# An antibody Fv against ferrous iron transport protein A

The starting design was an antibody Fv directed at ferrous iron transport protein A from Parasutterella. All structures and outcomes here are computed predictions, and none has been tested experimentally.

Target sequence: MAFQALRLTDLSADQKAIVAKVSSSDKNVIRQFRELGLQRGVSVIVLANNPGAPLLVAVGDGRIAVNRDIADLVKVVLSDK

Starting design: VH: QVQLVQSGAEVKKPGSSVKVSCKASGGSISYAFISWVRQAPGQGLEWMGWIVRAYGLKNYAQKFQGRVIITADESSNTAYMELNSLKSEDTAVYYCAKEQVIPSSSGNYYVYDGLDIWGQGTMVTVSS VL: DIVLTQTPLSLPVSLGDQASISCRSSQSHPLSKIFLNFHWYLQKPGQSPKLLIYKISNRFSGVPDRFSGSGSGTDFTLKISRVEAEDLGVYFCSQMNVLSTMTFGAGTKLELK

Predicted starting complex, target first:
Amino acid sequence: MAFQALRLTDLSADQKAIVAKVSSSDKNVIRQFRELGLQRGVSVIVLANNPGAPLLVAVGDGRIAVNRDIADLVKVVLSDK
Amino acid sequence: QVQLVQSGAEVKKPGSSVKVSCKASGGSISYAFISWVRQAPGQGLEWMGWIVRAYGLKNYAQKFQGRVIITADESSNTAYMELNSLKSEDTAVYYCAKEQVIPSSSGNYYVYDGLDIWGQGTMVTVSS
Amino acid sequence: DIVLTQTPLSLPVSLGDQASISCRSSQSHPLSKIFLNFHWYLQKPGQSPKLLIYKISNRFSGVPDRFSGSGSGTDFTLKISRVEAEDLGVYFCSQMNVLSTMTFGAGTKLELK
Repeated sequence: MAFQALRLTDLSADQKAIVAKVSSSDKNVIRQFRELGLQRGVSVIVLANNPGAPLLVAVGDGRIAVNRDIADLVKVVLSDK
Repeated sequence: QVQLVQSGAEVKKPGSSVKVSCKASGGSISYAFISWVRQAPGQGLEWMGWIVRAYGLKNYAQKFQGRVIITADESSNTAYMELNSLKSEDTAVYYCAKEQVIPSSSGNYYVYDGLDIWGQGTMVTVSS
Repeated sequence: DIVLTQTPLSLPVSLGDQASISCRSSQSHPLSKIFLNFHWYLQKPGQSPKLLIYKISNRFSGVPDRFSGSGSGTDFTLKISRVEAEDLGVYFCSQMNVLSTMTFGAGTKLELK
């Protein structure tokens, strides 16, 4: 069975996922995601995914609103828990 | 700067309900997390729940699940907390508070961290 | 489900003293300290609580530099280098967990000897 990586923006509310990679060549974007803790292996929960609004996510104890263009760069694999 | 002004003090009988309002001025609270926190006389702070109206999302502390209803009305820029089936131990000052929104330097994301603006508090007394 | 344990519950001081307040979290968080949603608040008599420190160690706007926050894992500390009369009141630590629920410590009353 093949696993497909999803974009973070493909997730629905309350879905949990593990970050697989961040797809960007812009070193400022890569640094921002690393400082945010959005790196390979990190668990995330999508709190809200409303069209036209930033994606609202939980990472650790933090809650962040991520612009959708940037959230599209985060590839994830859904997790059971 | 956002300011939060709450409705006035209330005296209630056991078994009744109370609804406290929290009107914001100086900015919209639609994308803000508005928390409700209470403080019994001589006691510490107890988080009850939050709402973020624009996302249509709310969360309640387990202790209050089934008794608390937190809402917000965008047209009046007002949040509300309703507590049902009141008991004497619900006597407390009830606060609303807003989380600060910290933009990243790039503008690519925004972090919610810390209750930076608090209402003045609403005393609710439950007595027979 | 996080429990925050503050010590001491009462801290008598003289003006000019250095003060230290501890807060221990029942859960450790492996993510960067930049993203721990951990705060300190001060409530002066008759007032609403006010934010002092957010993200463990960041002073909120207008908070004097005699206040400093530190910590990692489960152990967090608020220090006041020289206590002034305006610093008296009750200090609360607070943390939000991954389920977006908030917890407060029981409070530490900073009071004159």

Binder residues carry H: or L: for the heavy or light chain, and unprefixed residues belong to the target. Numbering is sequential along each chain, not an antibody scheme.

CDR-H3 lay along a target strand, with H:Tyr112, H:Tyr110 and H:Asn108 hydrogen-bonded backbone to backbone with Arg63, Ala65 and Asn67. H:Glu99 formed a salt bridge with Arg63, and H:Phe33 rested against Arg63 and Leu56. CDR-H2 covered Leu47, Ala48 and Leu56, while the light chain gathered around the Gly60–Gly62 loop. Each design was built on the best one so far, called the reference, and compared with it.

## CDR-H2 and the light-chain loops

Design 1 combined H:L57K, L:F35I and L:L99Y, and its predicted recognition of the target improved over the start. H:Leu57 had simply leaned on Leu47. The lysine kept that contact, hydrogen-bonded to the Leu47 backbone and reached Asp14 for a salt bridge. L:Ile35 still met Leu36 and Gly62, but lost the phenylalanine's contacts with Val59 and Ile64 and its backbone bond to Gly62. L:Tyr99 grazed Lys16 and Ile45. The new charge pair was the likeliest source of the gain, though it was not isolated. All three edits were carried forward as the new reference.

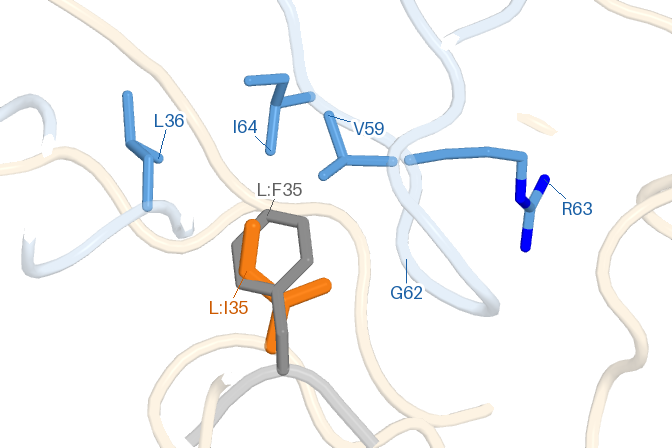
L:F35I is shown with the old side chain gray, the new one orange and target residues Leu36, Val59, Gly62, Arg63 and Ile64 blue. In every panel, a dashed line is a polar contact in that particular model; the text follows the consensus of the predictions, so the two can differ.

## CDR-H3 and the light-chain rim

For design 2, with H:G107L, L:H29N and L:I34G, the binding outlook was likely neutral. H:Leu107 kept the glycine's hydrogen bond to Asn67, which needed only the backbone. The light-chain edits removed faint contacts with Asp61, Glu35 and Leu36 that apparently mattered little. The reference stood.

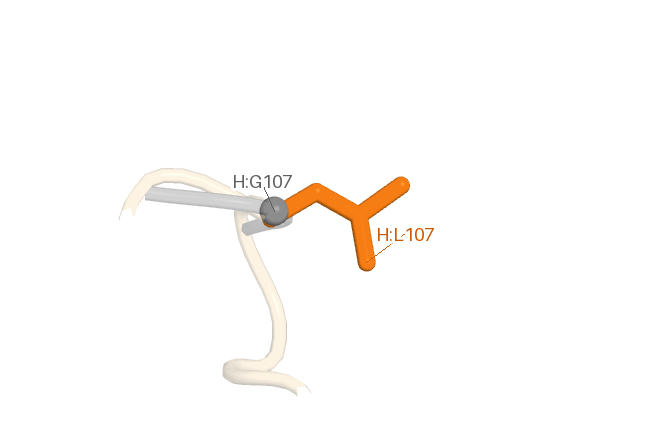
H:G107L is shown, with no target residue close enough to be drawn.

Design 3, with H:Y110L and L:V98Q, was likely neither a tighter nor a looser binder than the reference. H:Leu110 preserved the backbone pairing with Ala65 and added side-chain contact there, so the pairing did not require a ring. L:Gln98 traded the valine's fit against Gly60 for glancing contacts nearby. Neither edit was kept.

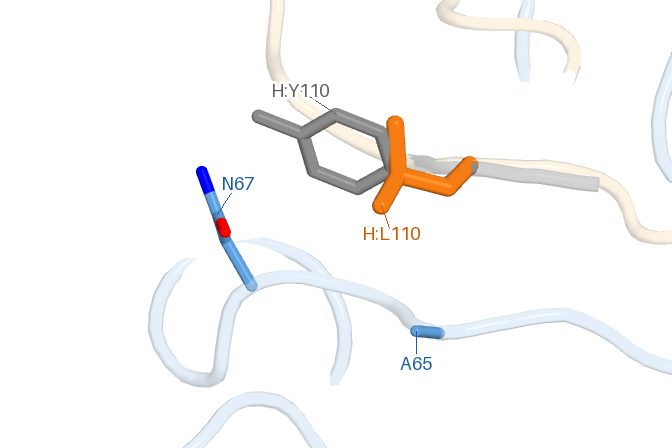
H:Y110L is shown beside target Ala65 and Asn67.

In design 4, L:S32N and L:V98Q gave a binder predicted to be equivalent to the reference, and were set aside. L:Ser32 had no steady contact, and the asparagine only brushed Val42, Val59 and Gly60. L:Gln98 again sat loosely. H:Lys57 lost its bond to the Leu47 backbone but retained its salt bridge, suggesting that the backbone bond was dispensable.

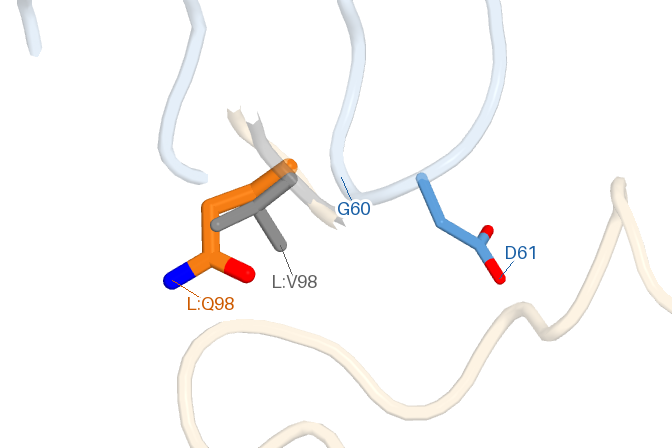
L:V98Q is shown beside target Gly60 and Asp61.

## CDR-H3 by the helix, and the Asp61 loop

With H:Y109V, L:N37Y and L:M96E included, design 5 was expected to underperform the reference. H:Val109 held Leu36 and Val66 and added Ile64, but lacked the tyrosine's reach to Gln32. H:Asn108 also lost its bond to Gln32. L:Tyr37 bonded to Asp61 through its own backbone, replacing the asparagine's side-chain bond. L:Glu96 exchanged packing against Arg63 for a salt bridge, perhaps of little value when H:Glu99 already paired with that arginine. No single edit could be blamed, and all were dropped.

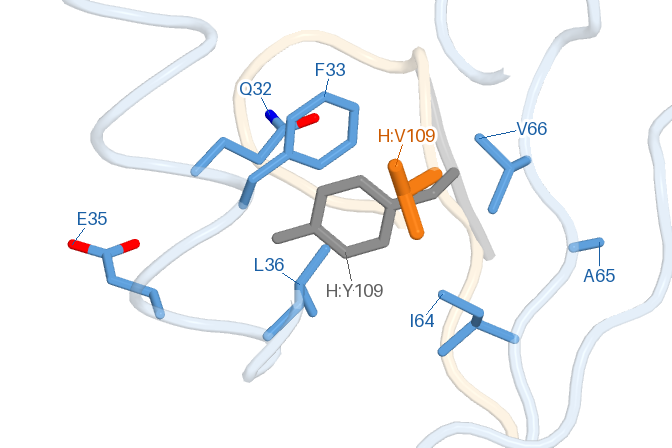
H:Y109V is shown among target Gln32, Leu36, Ile64 and Val66.

In design 6, carrying H:S106T and L:N37V, predicted recognition equalled that of the reference. H:Thr106 lost the serine's hydrogen bond to Gln32. L:Val37 stayed against Asp61 and bonded to it through the backbone. Neither original side-chain bond appeared essential, and the reference was unchanged.

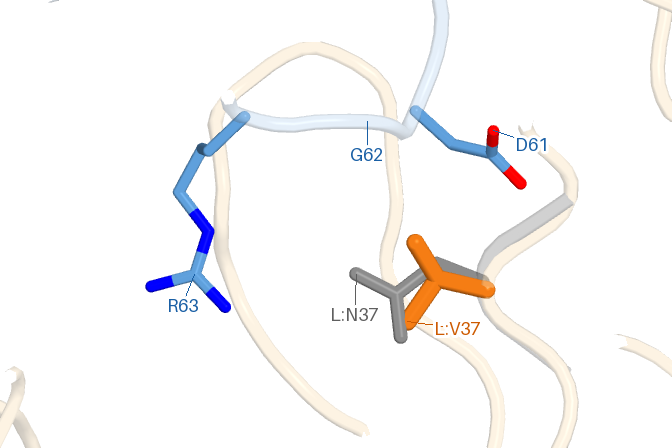
L:N37V is shown beside target Asp61, Gly62 and Arg63.

The binding outlook for design 7, with L:H29L and L:S32N, was likely neutral. L:Leu29 gave up the histidine's slight contact with Asp61, while L:Asn32 found a hydrogen bond to the Leu36 backbone. Such a bond at the rim may only replace one to water. The edits were not retained.

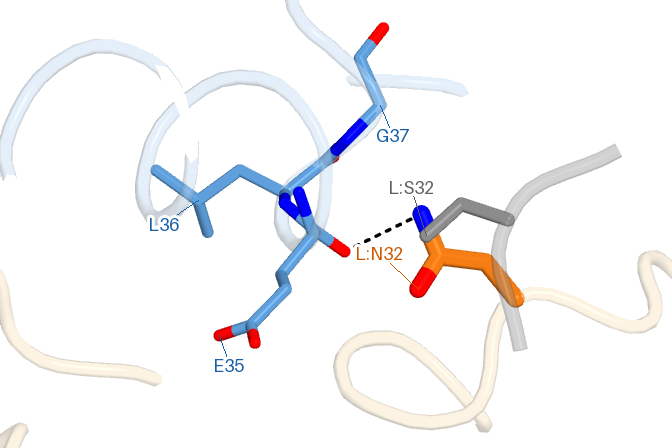
L:S32N is shown near target Glu35, Leu36 and Gly37.

## The Asp14, Leu47 and Leu56 face

Design 8, with H:K57D, H:Y110T and L:P30I, was likely a far looser binder than the reference. H:Asp57 lost the salt bridge and the backbone bond, hardly reached Leu47, and brought a negative charge to the position that had paired with Asp14. H:Tyr55 also lost its bond to Pro54. H:Thr110 kept the Ala65 pairing, and L:30 stayed off the target, making the charge reversal the chief suspect. The design was discarded.

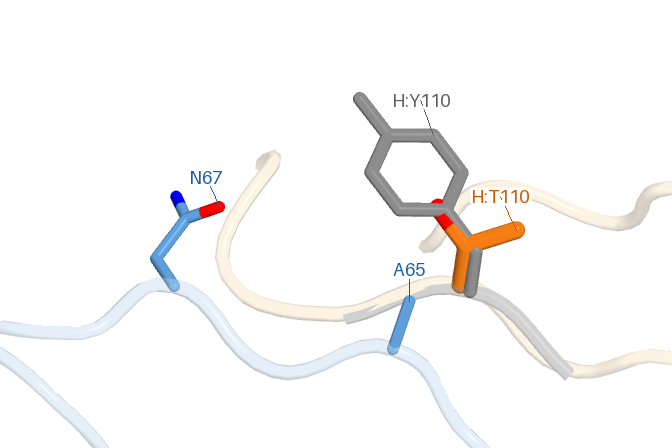
H:Y110T is shown beside target Ala65 and Asn67.

In design 9, H:Y55F, H:K57F and L:V98T made a far poorer predicted binder than the reference, and were dropped. H:Phe55 still covered Ala48, Pro54 and Leu56, but had no hydroxyl for the Pro54 backbone. H:Phe57 lay against Leu47 and Leu56, leaving Asp14 unpaired. L:Thr98 met Gly60 as valine had. Hydrophobic contact apparently could not replace the polar links of CDR-H2, though their separate shares remained unknown.

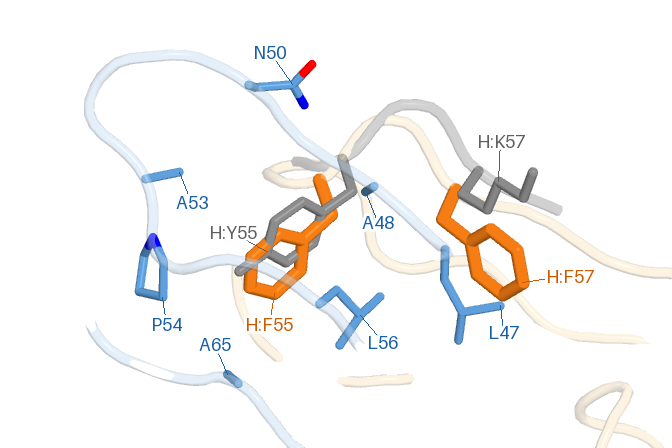
H:Y55F and H:K57F are shown with target Leu47, Ala48, Asn50, Pro54 and Leu56.

## CDR-H1, CDR-L1 and the surroundings of Arg63

With H:Y31L, H:Y110F and L:I35L, design 10 was expected to track the reference closely. H:Leu31 lost a marginal contact with Ala53, and H:Phe110 maintained the backbone pairing with Ala65. L:Leu35 added Val59 to its contacts with Leu36 and Gly62, suggesting that this hydrophobic patch accepted either isomer. The reference stayed in place.

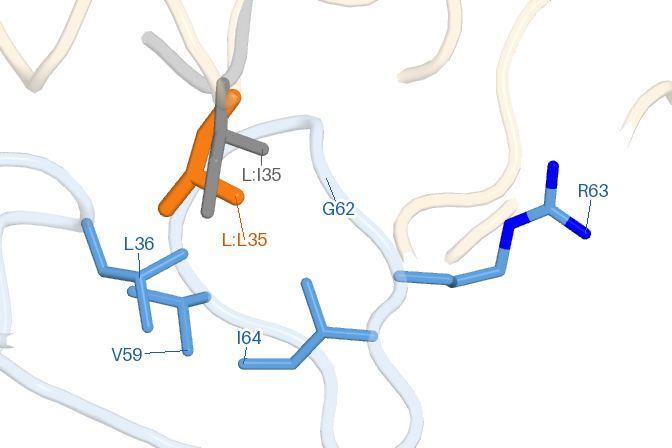
L:I35L is shown among target Leu36, Val59, Gly62 and Ile64.

In design 11, with H:F33W and L:I34S, predicted recognition matched the reference. The larger H:Trp33 kept Leu56 and Arg63 and extended to Leu47, while L:Ser34 skimmed the region from Arg34 to Gly37. Arg63 lost its salt bridge with H:Glu99 but gained hydrogen bonds from CDR-L3, possibly an even exchange. Neither edit was adopted.

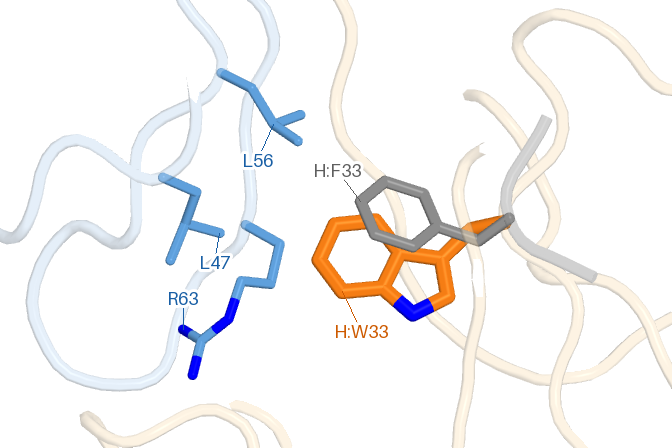
H:F33W is shown with target Leu47, Leu56 and Arg63.

Design 12 carried H:A54S, H:S106Q and L:L36F, with a likely neutral binding outlook. H:Ser54 kept the alanine's backbone bond to Asn50. H:Gln106 lost the serine's bond to Gln32, as threonine had, and L:Phe36 was as distant a partner for Asp61 as the leucine. The extra bulk found little to engage and was not kept.

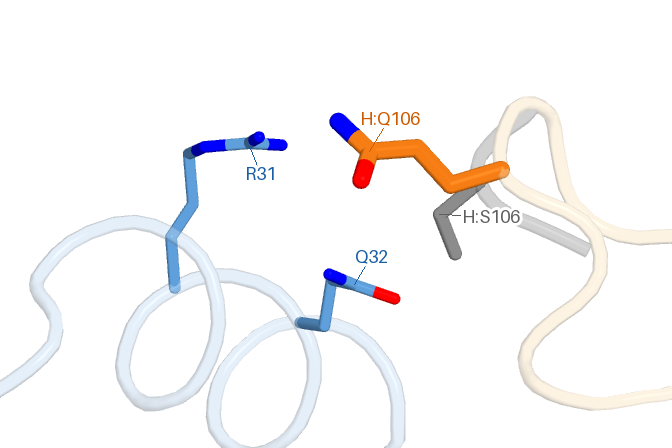
H:S106Q is shown near target Arg31 and Gln32.

Design 13, with H:F33Q and L:N37K, was likely a far looser binder than the reference. H:Gln33 hydrogen-bonded to Arg63 but gave up the ring's packing against both Arg63 and Leu56. L:Lys37 stayed against Asp61, yet lost the hydrogen bond and formed no salt bridge. Since valine had been tolerated at L:37, losing the ring seemed the likelier cause, although the lysine may have contributed. Both edits were dropped.

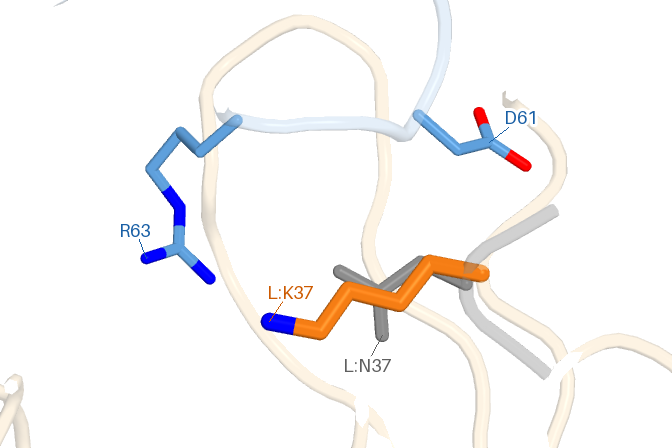
L:N37K is shown beside target Asp61 and Arg63.

## The heavy-chain loops along the helix and strands

In design 14, H:Y109F and L:I34V gave a predicted equivalent of the reference. H:Phe109 retained Gln32, Leu36 and Val66 and added the target's Phe33 and Ile70. L:Val34 settled more closely against Glu35 and Leu36. The tyrosine hydroxyl seemed unnecessary, but the wider contact brought no evident benefit, so the reference stood.

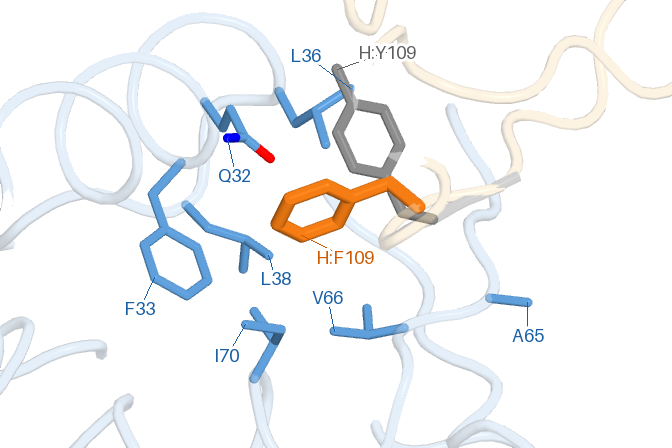
H:Y109F is shown among target Gln32, Phe33, Leu36, Val66 and Ile70.

With H:F33L, H:N108V and L:S32L, design 15 was expected to underperform the reference. H:Leu33 reached Arg63 but not Leu56. H:Val108 kept the Asn67 pairing and the Ile70 contact while losing the bond to Gln32, and L:Leu32 stayed off the target. That Gln32 bond had vanished without evident cost in design 2, which pointed again to the missing ring at H:33. The edits were discarded.

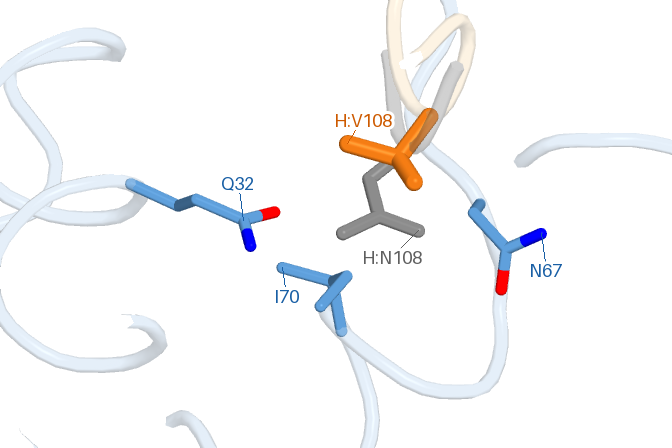
H:N108V is shown with target Gln32, Asn67 and Ile70.

In design 16, carrying H:Y55W, L:S32G and L:I34A, predicted recognition was level with the reference. H:Trp55 covered much the same surface as tyrosine, trading Ala53 for Ala65, and preserved the bond to the Pro54 backbone. Unlike phenylalanine, tryptophan has a hydrogen-bond donor on its ring, which may explain the tolerance. The smaller light-chain residues had little contact to lose. Nothing was carried forward.

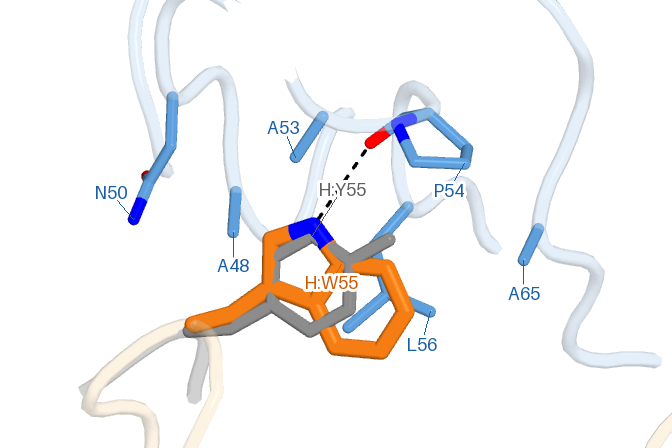
H:Y55W is shown with target Ala48, Asn50, Pro54, Leu56 and Ala65.

For design 17, with H:V111K, L:M96W and L:N97Q, the binding outlook was likely negative. H:Lys111 still met Ile64, and L:Trp96 still met Arg63. L:Gln97 withdrew from slight contacts with Gly60 and Asp61, and L:Val98 lost Gly60. A charge beside hydrophobic Ile64, or crowding in CDR-L3, might have been costly, but the contacts did not clearly explain the result. The reference remained.

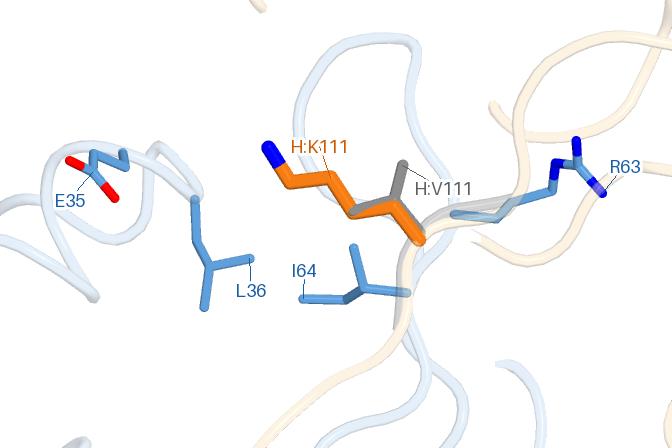
H:V111K is shown with target Glu35, Leu36, Arg63 and Ile64.

Design 18, with H:Y109N and H:Y110F, was likely a tighter binder than the reference. H:Asn109 kept the tyrosine's contacts with Leu36 and Val66 while hydrogen-bonding to Gln32 and the Asn67 backbone. H:Phe110 added side-chain contact to its pairing with Ala65. The loop's bonds shifted: H:Ser105 engaged Glu35, while H:Ser106 and H:Asn108 released Gln32 and H:Gly107 released Asn67. H:Y110F had appeared in the neutral design 10, so the asparagine was the more plausible contributor, though it was never tried alone. Both edits were kept.

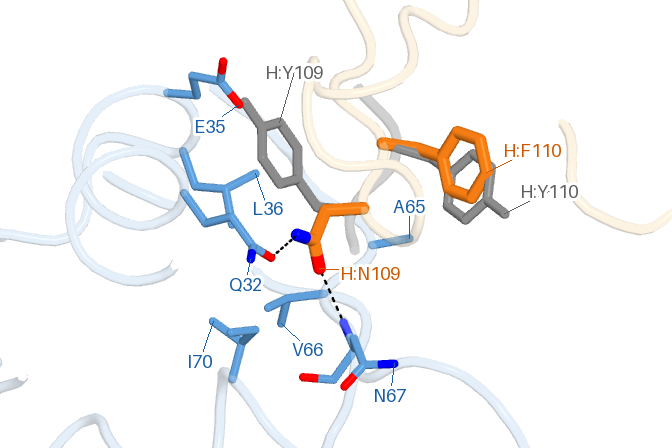
H:Y109N and H:Y110F are shown with target Gln32, Glu35, Leu36, Ala65, Val66 and Asn67.

## The resulting interface

Design 18 was the best overall, carrying H:L57K, H:Y109N, H:Y110F, L:F35I and L:L99Y. It was predicted to bind far better than the start, with a confidently modelled interface.

Final design: VH: QVQLVQSGAEVKKPGSSVKVSCKASGGSISYAFISWVRQAPGQGLEWMGWIVRAYGKKNYAQKFQGRVIITADESSNTAYMELNSLKSEDTAVYYCAKEQVIPSSSGNNFVYDGLDIWGQGTMVTVSS VL: DIVLTQTPLSLPVSLGDQASISCRSSQSHPLSKIILNFHWYLQKPGQSPKLLIYKISNRFSGVPDRFSGSGSGTDFTLKISRVEAEDLGVYFCSQMNVYSTMTFGAGTKLELK

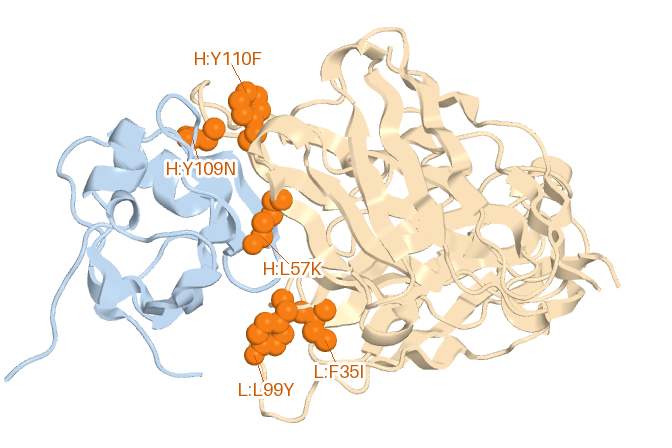
The whole final complex is shown with the target pale blue, the binder pale orange and side chains that differ from the start as orange spheres.

## What the target wanted

The predictions favored CDR-H3 paired backbone to backbone with Arg63 and Ala65, with hydrophobic packing and polar partners on either side. They favored lysine at H:57 for Asp14, an aromatic ring at H:33 spanning Leu56 and Arg63, and a ring at H:55 able to donate a hydrogen bond to Pro54, either tyrosine or tryptophan. At H:109, asparagine accompanied the best result, joining hydrophobic contact at Leu36 and Val66 to polar bonds at Gln32 and Asn67. H:110 accepted tyrosine, phenylalanine or leucine. H:Glu99 and H:Tyr112 were never edited, but both engaged Arg63 in the final model, while L:Asn37 held Asp61.

The predictions argued against aspartate or phenylalanine at H:57, phenylalanine at H:55, and glutamine or leucine at H:33. Weaker evidence counted against valine at H:109, lysine at H:111, tyrosine or lysine at L:37, and replacing L:Met96. All of these came in combinations, so each remained a suspect rather than a proven cause. Edits at H:106, L:29, L:32 and L:34 offered no predicted gain, even when they added contact at the rim.